The target was a metallopeptidase family protein, or possibly one domain of it.

Target sequence: MFPVSRERFEAAVMQAIEAIPAEFQPYLEDIHFLVADDSGLRLFGLYEGAGVLAETNLPPRITLFKDTHEHFAESWQELETQVRRTLEHEIGHHFQMGEQELPH

Starting binder, an 86-residue minibinder: MIPRKKLTKKERKEARKKTKKILKFAEKIEKKYKKKGKEDSPKGKKVKRYIRLAKFQLWILDSGNNDPDALGEIDVEELERIANEN

In silico complex, binder last:
């Protein structure tokens, strides 16, 4: 277990997003990235696609669960590495799902 | 996501080789669609998505991420069907 402040966790998430190569960045602009606590399920992340367009125009969401990352990490480096893995995993789902075109 | 079994070094090497072949195939299809002005057709857009997915998977493998679930599946049969259309 390696507890961190919400600010430090959010900074790690932002750095991980920024580390994704520039050629992919336009396709991430529609994604809402959220941080939440996960006190019961031990999920690292959750991708919610735009498959509910029939209801609303809500964008895809990627949620990272802070408590899960803290629970399994034993150092800052382990936590930071897992944040990158979680983002890469959930962004992979976004690309896999036959996603939206760029607005043009 | 639940912790998953990690890829071995051998499995990553094989996945990288397979993904590179798929990428080259998809890029050939895209080039044909561009020459015909059909790159923005529904099938041309699908080919662009497959290229983007394959490039992302290669980047994942090169970044040291060993999570097999981060490497979604590319439908090679659909790419072959698209390749056989004019």
């Amino acid at each position: 277990m390696f507890p961190v402040s919400r600010e430090r966790f959010e900074a790690a998430v932002m750095q991980a997003i920024e580390a994704i190569p520039a050629e992919f960045q336009p396709y991430l602009e529609d994604i809402h990235f959220l941080v939440a606590d996960d006190s019961g399920l031990r999920l690292f992340g959750l991708y919610e696609g735009a498959g509910v367009l029939a209801e609303t125009n809500l964008p895809p969401r990627i949620t990272l669960f802070k408590d899960t990352h803290e629970h399994f990490a034993e150092s800052w480096q382990e936590l930071e590495t897992q944040v990158r893995r979680t983002l890469e995993h959930e962004i992979g789902h976004h690309f896999q799902m036959g996603e939206q075109e760029l607005p043009h | 996501m639940i912790p998953r079994k990690k890829l071995t070094k051998k499995e990553r090497k094989e996945a990288r080789k397979k993904t590179k072949k798929i990428l080259k195939f998809a890029e050939k299809i895209e080039k044909k669609y561009k020459k015909k002005g059909k790159e923005d057709s529904p099938k041309g857009k699908k080919v662009k998505r497959y290229i983007r997915l394959a490039k992302f998977q290669l980047w994942i493998l090169d970044s040291g991420n060993n999570d097999p679930d981060a490497l979604g599946e590319i439908d090679v049969e659909e790419l072959e069907r698209i390749a056989n259309e004019n």

All structures and binding effects were computed from modelled interfaces, not measured.

The A70D/L71F variant's predicted grip on the target was tighter than the starting binder's. In the loop after binder helix 2, A70 had only grazed target H89 and G92, whereas D70 lay against H89 and hydrogen-bonded to it, as a carboxylate can with histidine. Position 71 made no lasting contact before or after. D70 was thus the likelier contributor, though it was not tested alone. This variant became the reference.

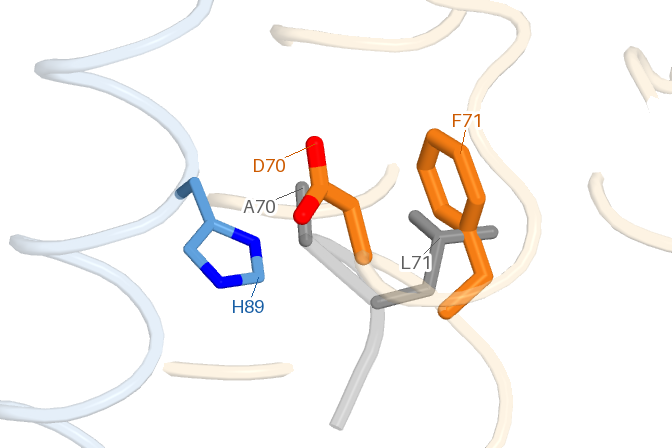
A70D and L71F near target H89, with old side chains in gray, new ones in orange and target residues in blue. The close-ups each come from a single predicted structure, whose polar contacts are dashed; some don't hold up in repeat predictions, and the text doesn't count them.

With Q57N and E73R on the binder, predicted binding fell below the reference. Position 57, in helix 2, stayed clear of the target. In the loop, E73 had rested against target Q96, while R73 hydrogen-bonded to it through the backbone, which requires no particular side chain. The contacts did not explain the decline.

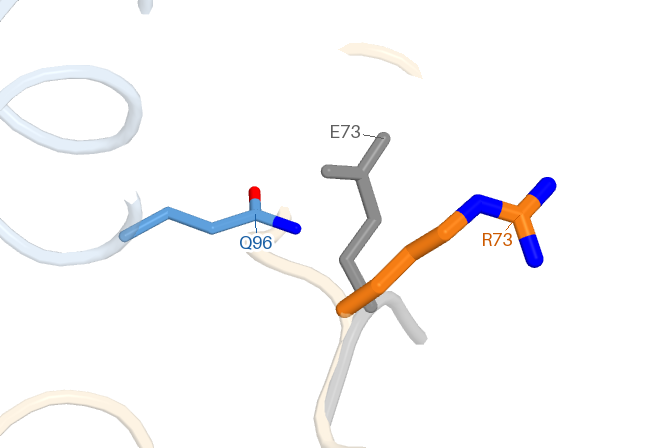
Binder substitution E73R beside target Q96.

When the binder took on K5R and S63N, its modelled engagement was essentially preserved. R5, near the N-terminus, just reached target R85. In helix 2, N63 kept the serine's hydrogen bond to target E88 but lost its backbone bond to R85. New contacts from binder M1 to target F44, G45 and H89 may have compensated. The reference was unchanged.

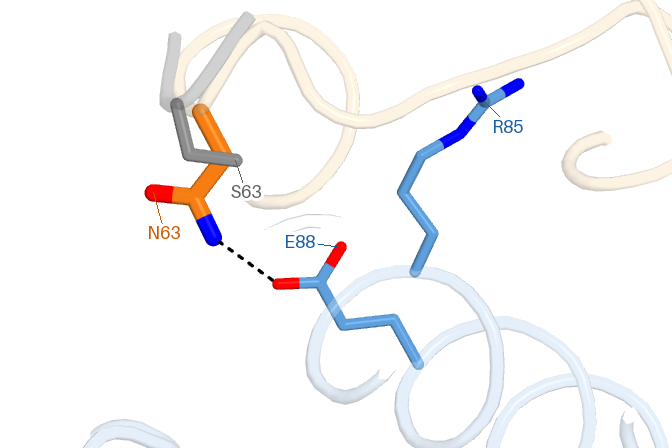
Binder substitution S63N with target R85 and E88.

Against the reference, I2G, R4F and W59F lowered predicted affinity. Positions 2 and 4 had been free of the target, but G2 now brushed its F72, and F4 lay against its F44 and R85. In helix 2, F59 kept the tryptophan's contacts with target I20 and P21 and added F24 and E88. Binder S63 lost its backbone bond to R85. Wider contact brought no benefit, and no single substitution could be blamed.

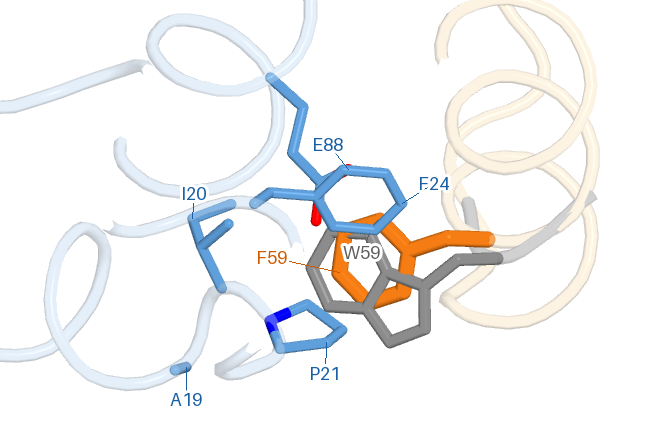
Binder substitution W59F among target A19, I20, P21, F24 and E88.

The W59F and I60M changes were predicted to help binding. The smaller ring at 59 gave up target I20, kept P21 and gained F24 and E88. M60 lay against E88, as isoleucine had. Since W59F had also appeared in a poorer variant, the flexible methionine may have supplied a better fit, but its effect was not isolated. Both substitutions entered the reference.

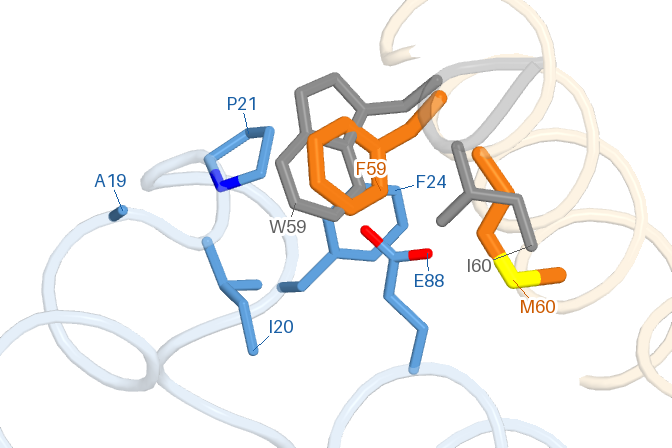
Binder substitutions W59F and I60M with target A19, I20, P21, F24 and E88.

The Y50K/F59W/E77S variant's computed hold on the target was tighter than before. In helix 2, Y50 had made no lasting contact, but K50 formed a salt bridge with target E99, which also gained contacts from binder L53 and the D75 backbone. The restored W59 regained target I20 and released F24, while position 77, in helix 3, remained outside the interface. Binder K55 lost its salt bridge to target E23, and S63 its bond to E88. Pairing opposite charges at E99 plausibly outweighed these losses, and the variant became the reference.

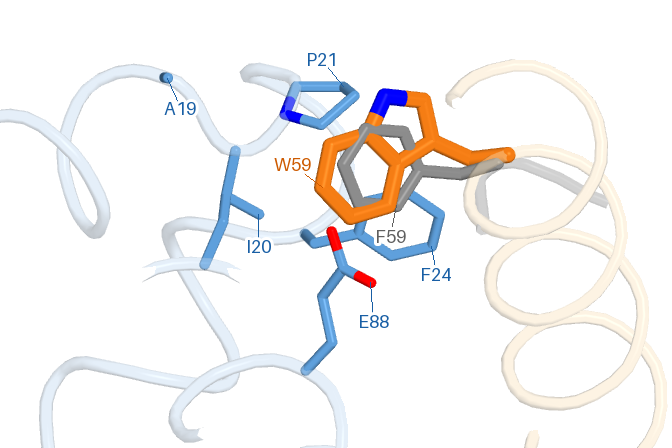
Binder substitution F59W among target A19, I20, P21, F24 and E88.

With R4F and S63N, modelled binding was down relative to this reference. The previously uninvolved position 4 only skimmed target F44. N63 lost the backbone bond to target R85, although binder G64 formed one instead, and contacts with target Q96 and E99 were lost elsewhere. S63N had been tolerated earlier, so suspicion fell more on R4F.

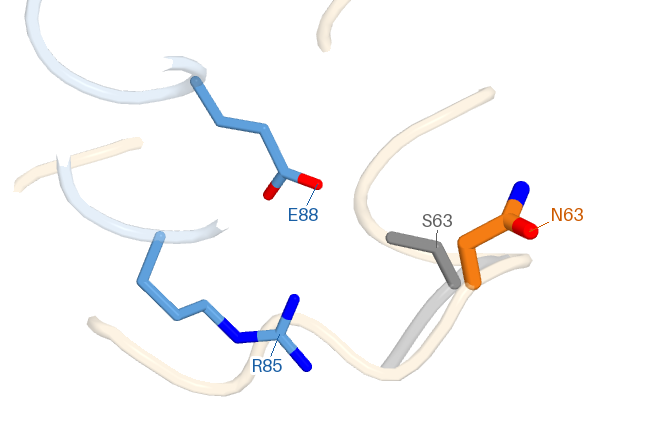
Binder substitution S63N beside target R85 and E88.

On adopting R52K and D69Q, the binder was expected to engage the target far more weakly. K52, in helix 2, still lay against target Y27 and F95, and loop position 69 still only grazed H89. Nearby, however, binder L53 lost target F95 and E99, and D75 lost its bond to E99. Arginine's flat guanidinium group may suit these aromatic rings better than lysine's amine, although D69Q also removed a charge and could have contributed.

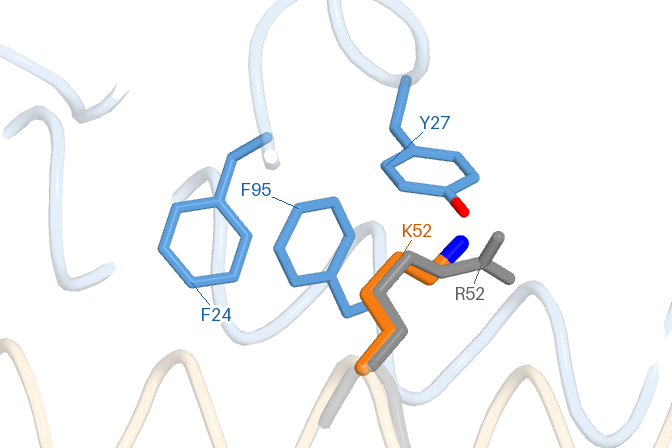
Binder substitution R52K with target F24, Y27 and F95.

With the reference as the baseline, R4F and W59F reduced computed affinity. F4 found no stable partner. F59 kept target I20, P21 and E88 and added F24, but binder L53 parted from target E99, and E73 from Q96. Every variant carrying R4F had now declined, whereas F59 had appeared in both a gain and losses. This pointed to position 4, though its own contacts offered no explanation.

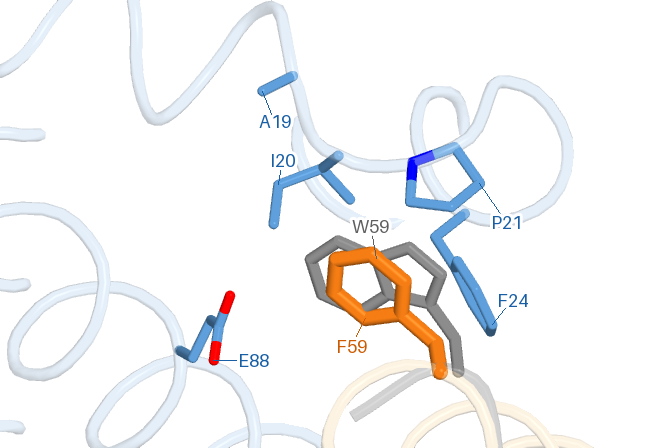
Binder substitution W59F with target A19, I20, P21, F24 and E88.

Together, F56V, G64F and E73H were predicted to hurt binding severely. F56, in helix 2, had filled a hydrophobic patch formed by target F24, I91, G92 and F95, and the smaller valine reached only F24 and F95. Where G64 had grazed target R85, F64 spread over T81, R84 and R85, while H73 lost the bond to Q96. The binder shifted, and its S63 and N65 lost their bonds to R85 and E88. An underfilled patch and a crowded loop were both plausible causes.

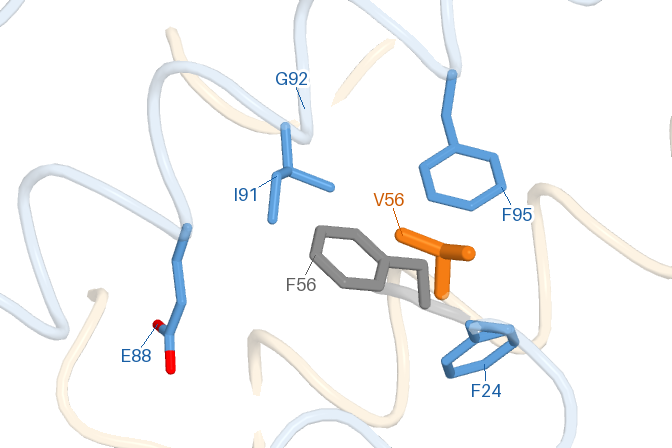
Binder substitution F56V among target F24, E88, I91, G92 and F95.

The R49G/D75I variant's predicted grip was much looser than the reference's. R49, in helix 2, had only brushed target G98, and glycine made no contact. Loop residue I75 lost the aspartate's backbone bond to target E99. The binder settled differently, breaking the K50 salt bridge to E99. Glycine tends to destabilize helices, so either substitution might have unsettled this end of the interface.

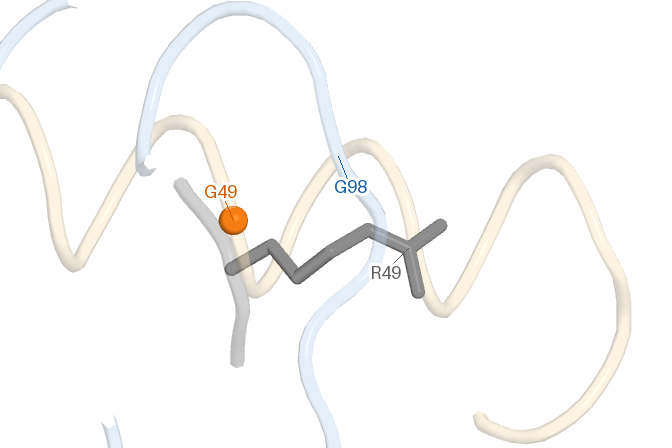
Binder substitution R49G near target G98.

With F56Y, D70F and E73M on the binder, predicted binding was down. Y56 kept the phenylalanine's hydrophobic contacts and added a hydrogen bond to the backbone of target E88. F70 covered target H89, G92 and H93 but could not replace the aspartate's hydrogen bond to H89, and M73 merely grazed Q96, losing the backbone bond. The lost loop bonds, or the cost of burying a hydroxyl, may have outweighed the additions.

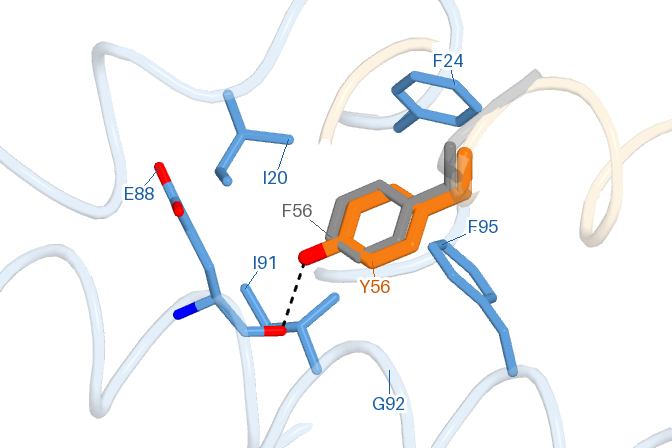
Binder substitution F56Y among target I20, F24, E88, I91, G92 and F95.

When the binder took on M60V and I74K, its modelled engagement was greatly impaired. V60 still touched target E88, while K74, in the loop, lost the isoleucine's slight contact with E99 and formed no salt bridge. The binder moved, and the bonds from its S63 to target R85 and its D70 to H89 disappeared. Valine may have been too short to support the arrangement that isoleucine and methionine allowed, although K74 could equally have disturbed the loop.

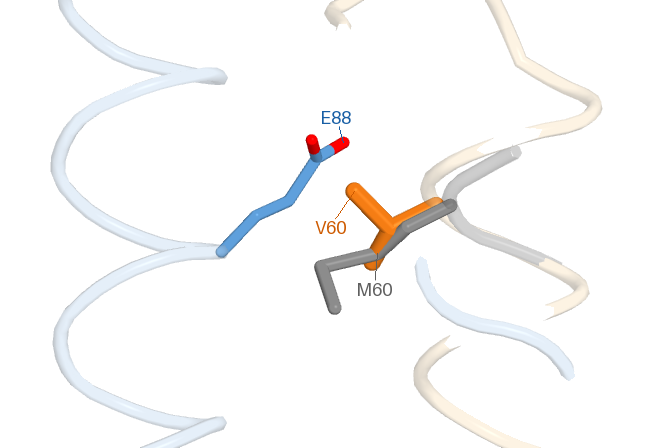
Binder substitution M60V beside target E88.

Relative to the reference, R49Y and G72Y lowered expected affinity. Both replaced glancing contacts with broad ones. Y49 lay against target G98, E99 and L102, and Y72, in the loop, met G92, H93 and Q96 and hydrogen-bonded to the H89 backbone. Meanwhile binder L53 lost F95 and E99, and E73 lost its bond to Q96. The bulky rings apparently gained new contacts at the expense of established ones.

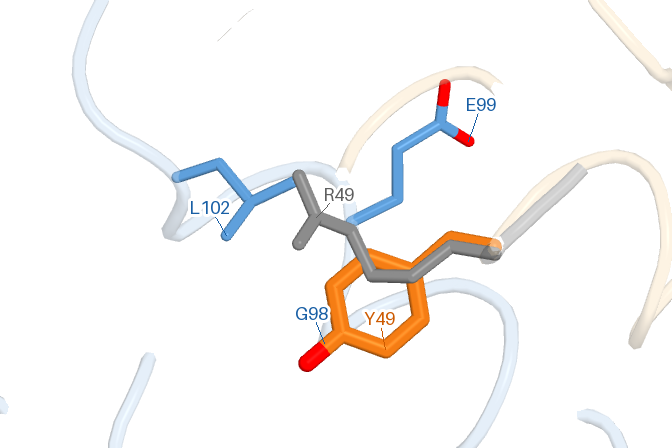
Binder substitution R49Y with target G98, E99 and L102.

The K50F and D70N changes were computed to hurt binding badly. F50 rested against target E99 but could not form a salt bridge. N70 kept the aspartate's contact and hydrogen bond with target H89 and removed a negative charge from beside target E88. Because the loop contacts survived, the lost charge pair at position 50 was the likelier cause, though a need for charge at 70 could not be excluded.

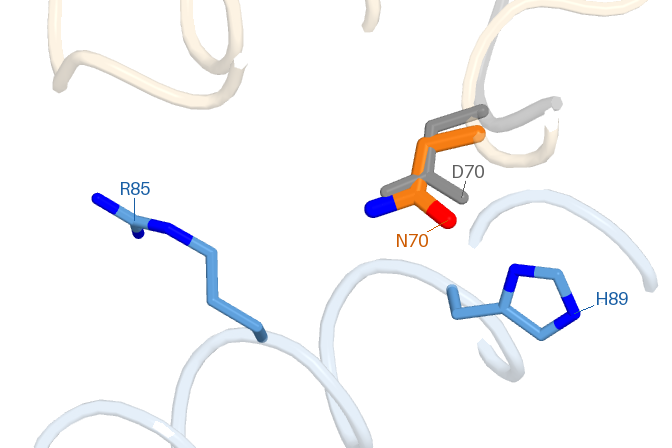
Binder substitution D70N with target R85 and H89.

The K50L/Q57M/G64L variant's modelled hold was far looser than before. L50 lost the salt bridge to target E99, while M57 and L64 lost their predecessors' light contacts with Q96 and R85. The binder changed position, and its S63 and N65 again lost their bonds to R85 and E88. Both replacements of K50, and both enlargements of G64, had accompanied large predicted losses, although none was tested alone.

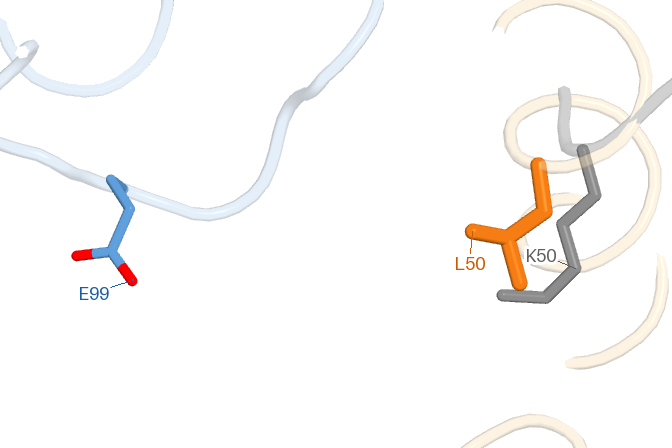
Binder substitution K50L near target E99.

The best design overall was the reference established by Y50K/F59W/E77S. It differed from the start by Y50K, I60M, A70D, L71F and E77S, and was predicted to bind far better, with a confidently modelled interface.

Final binder: MIPRKKLTKKERKEARKKTKKILKFAEKIEKKYKKKGKEDSPKGKKVKRKIRLAKFQLWMLDSGNNDPDDFGEIDVSELERIANEN

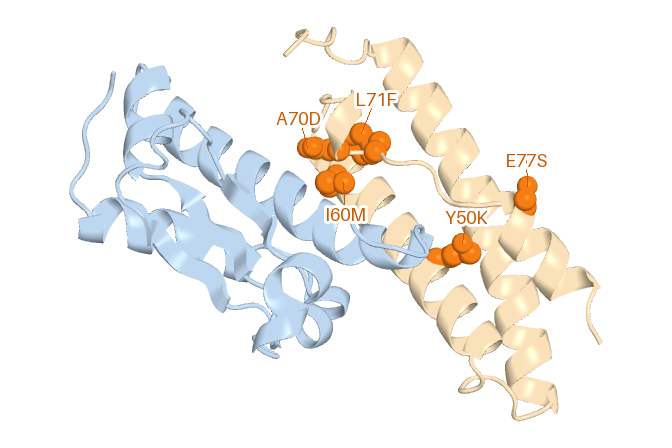
The final complex, with the target in pale blue, the binder in pale orange and side chains that differ from the start as orange spheres.

For this target, the predictions favored a helix presenting large side chains to a hydrophobic patch, with polar anchors on either side. Binder F56 filled the space among target F24, I91, G92 and F95, supported by R52 against Y27 and F95 and by L53 against F95. Position 59 suited an aromatic ring near target P21, with tryptophan retained, and position 60 a long hydrophobic side chain against E88. The favored anchors were a positive K50 opposite target E99, D70 bonded to H89, and N65 bonded to E88, along with backbone bonds from binder S63, E73 and D75 to target R85, Q96 and E99.

The predictions disfavored variants that shrank the side chains at binder positions 56 or 60, exchanged R52 for lysine, neutralized K50, enlarged G64 or G72, or placed phenylalanine at position 4. Because substitutions came in groups, these remained inferences, but added hydrophobic contact repeatedly failed to improve predicted binding when the polar anchors were lost.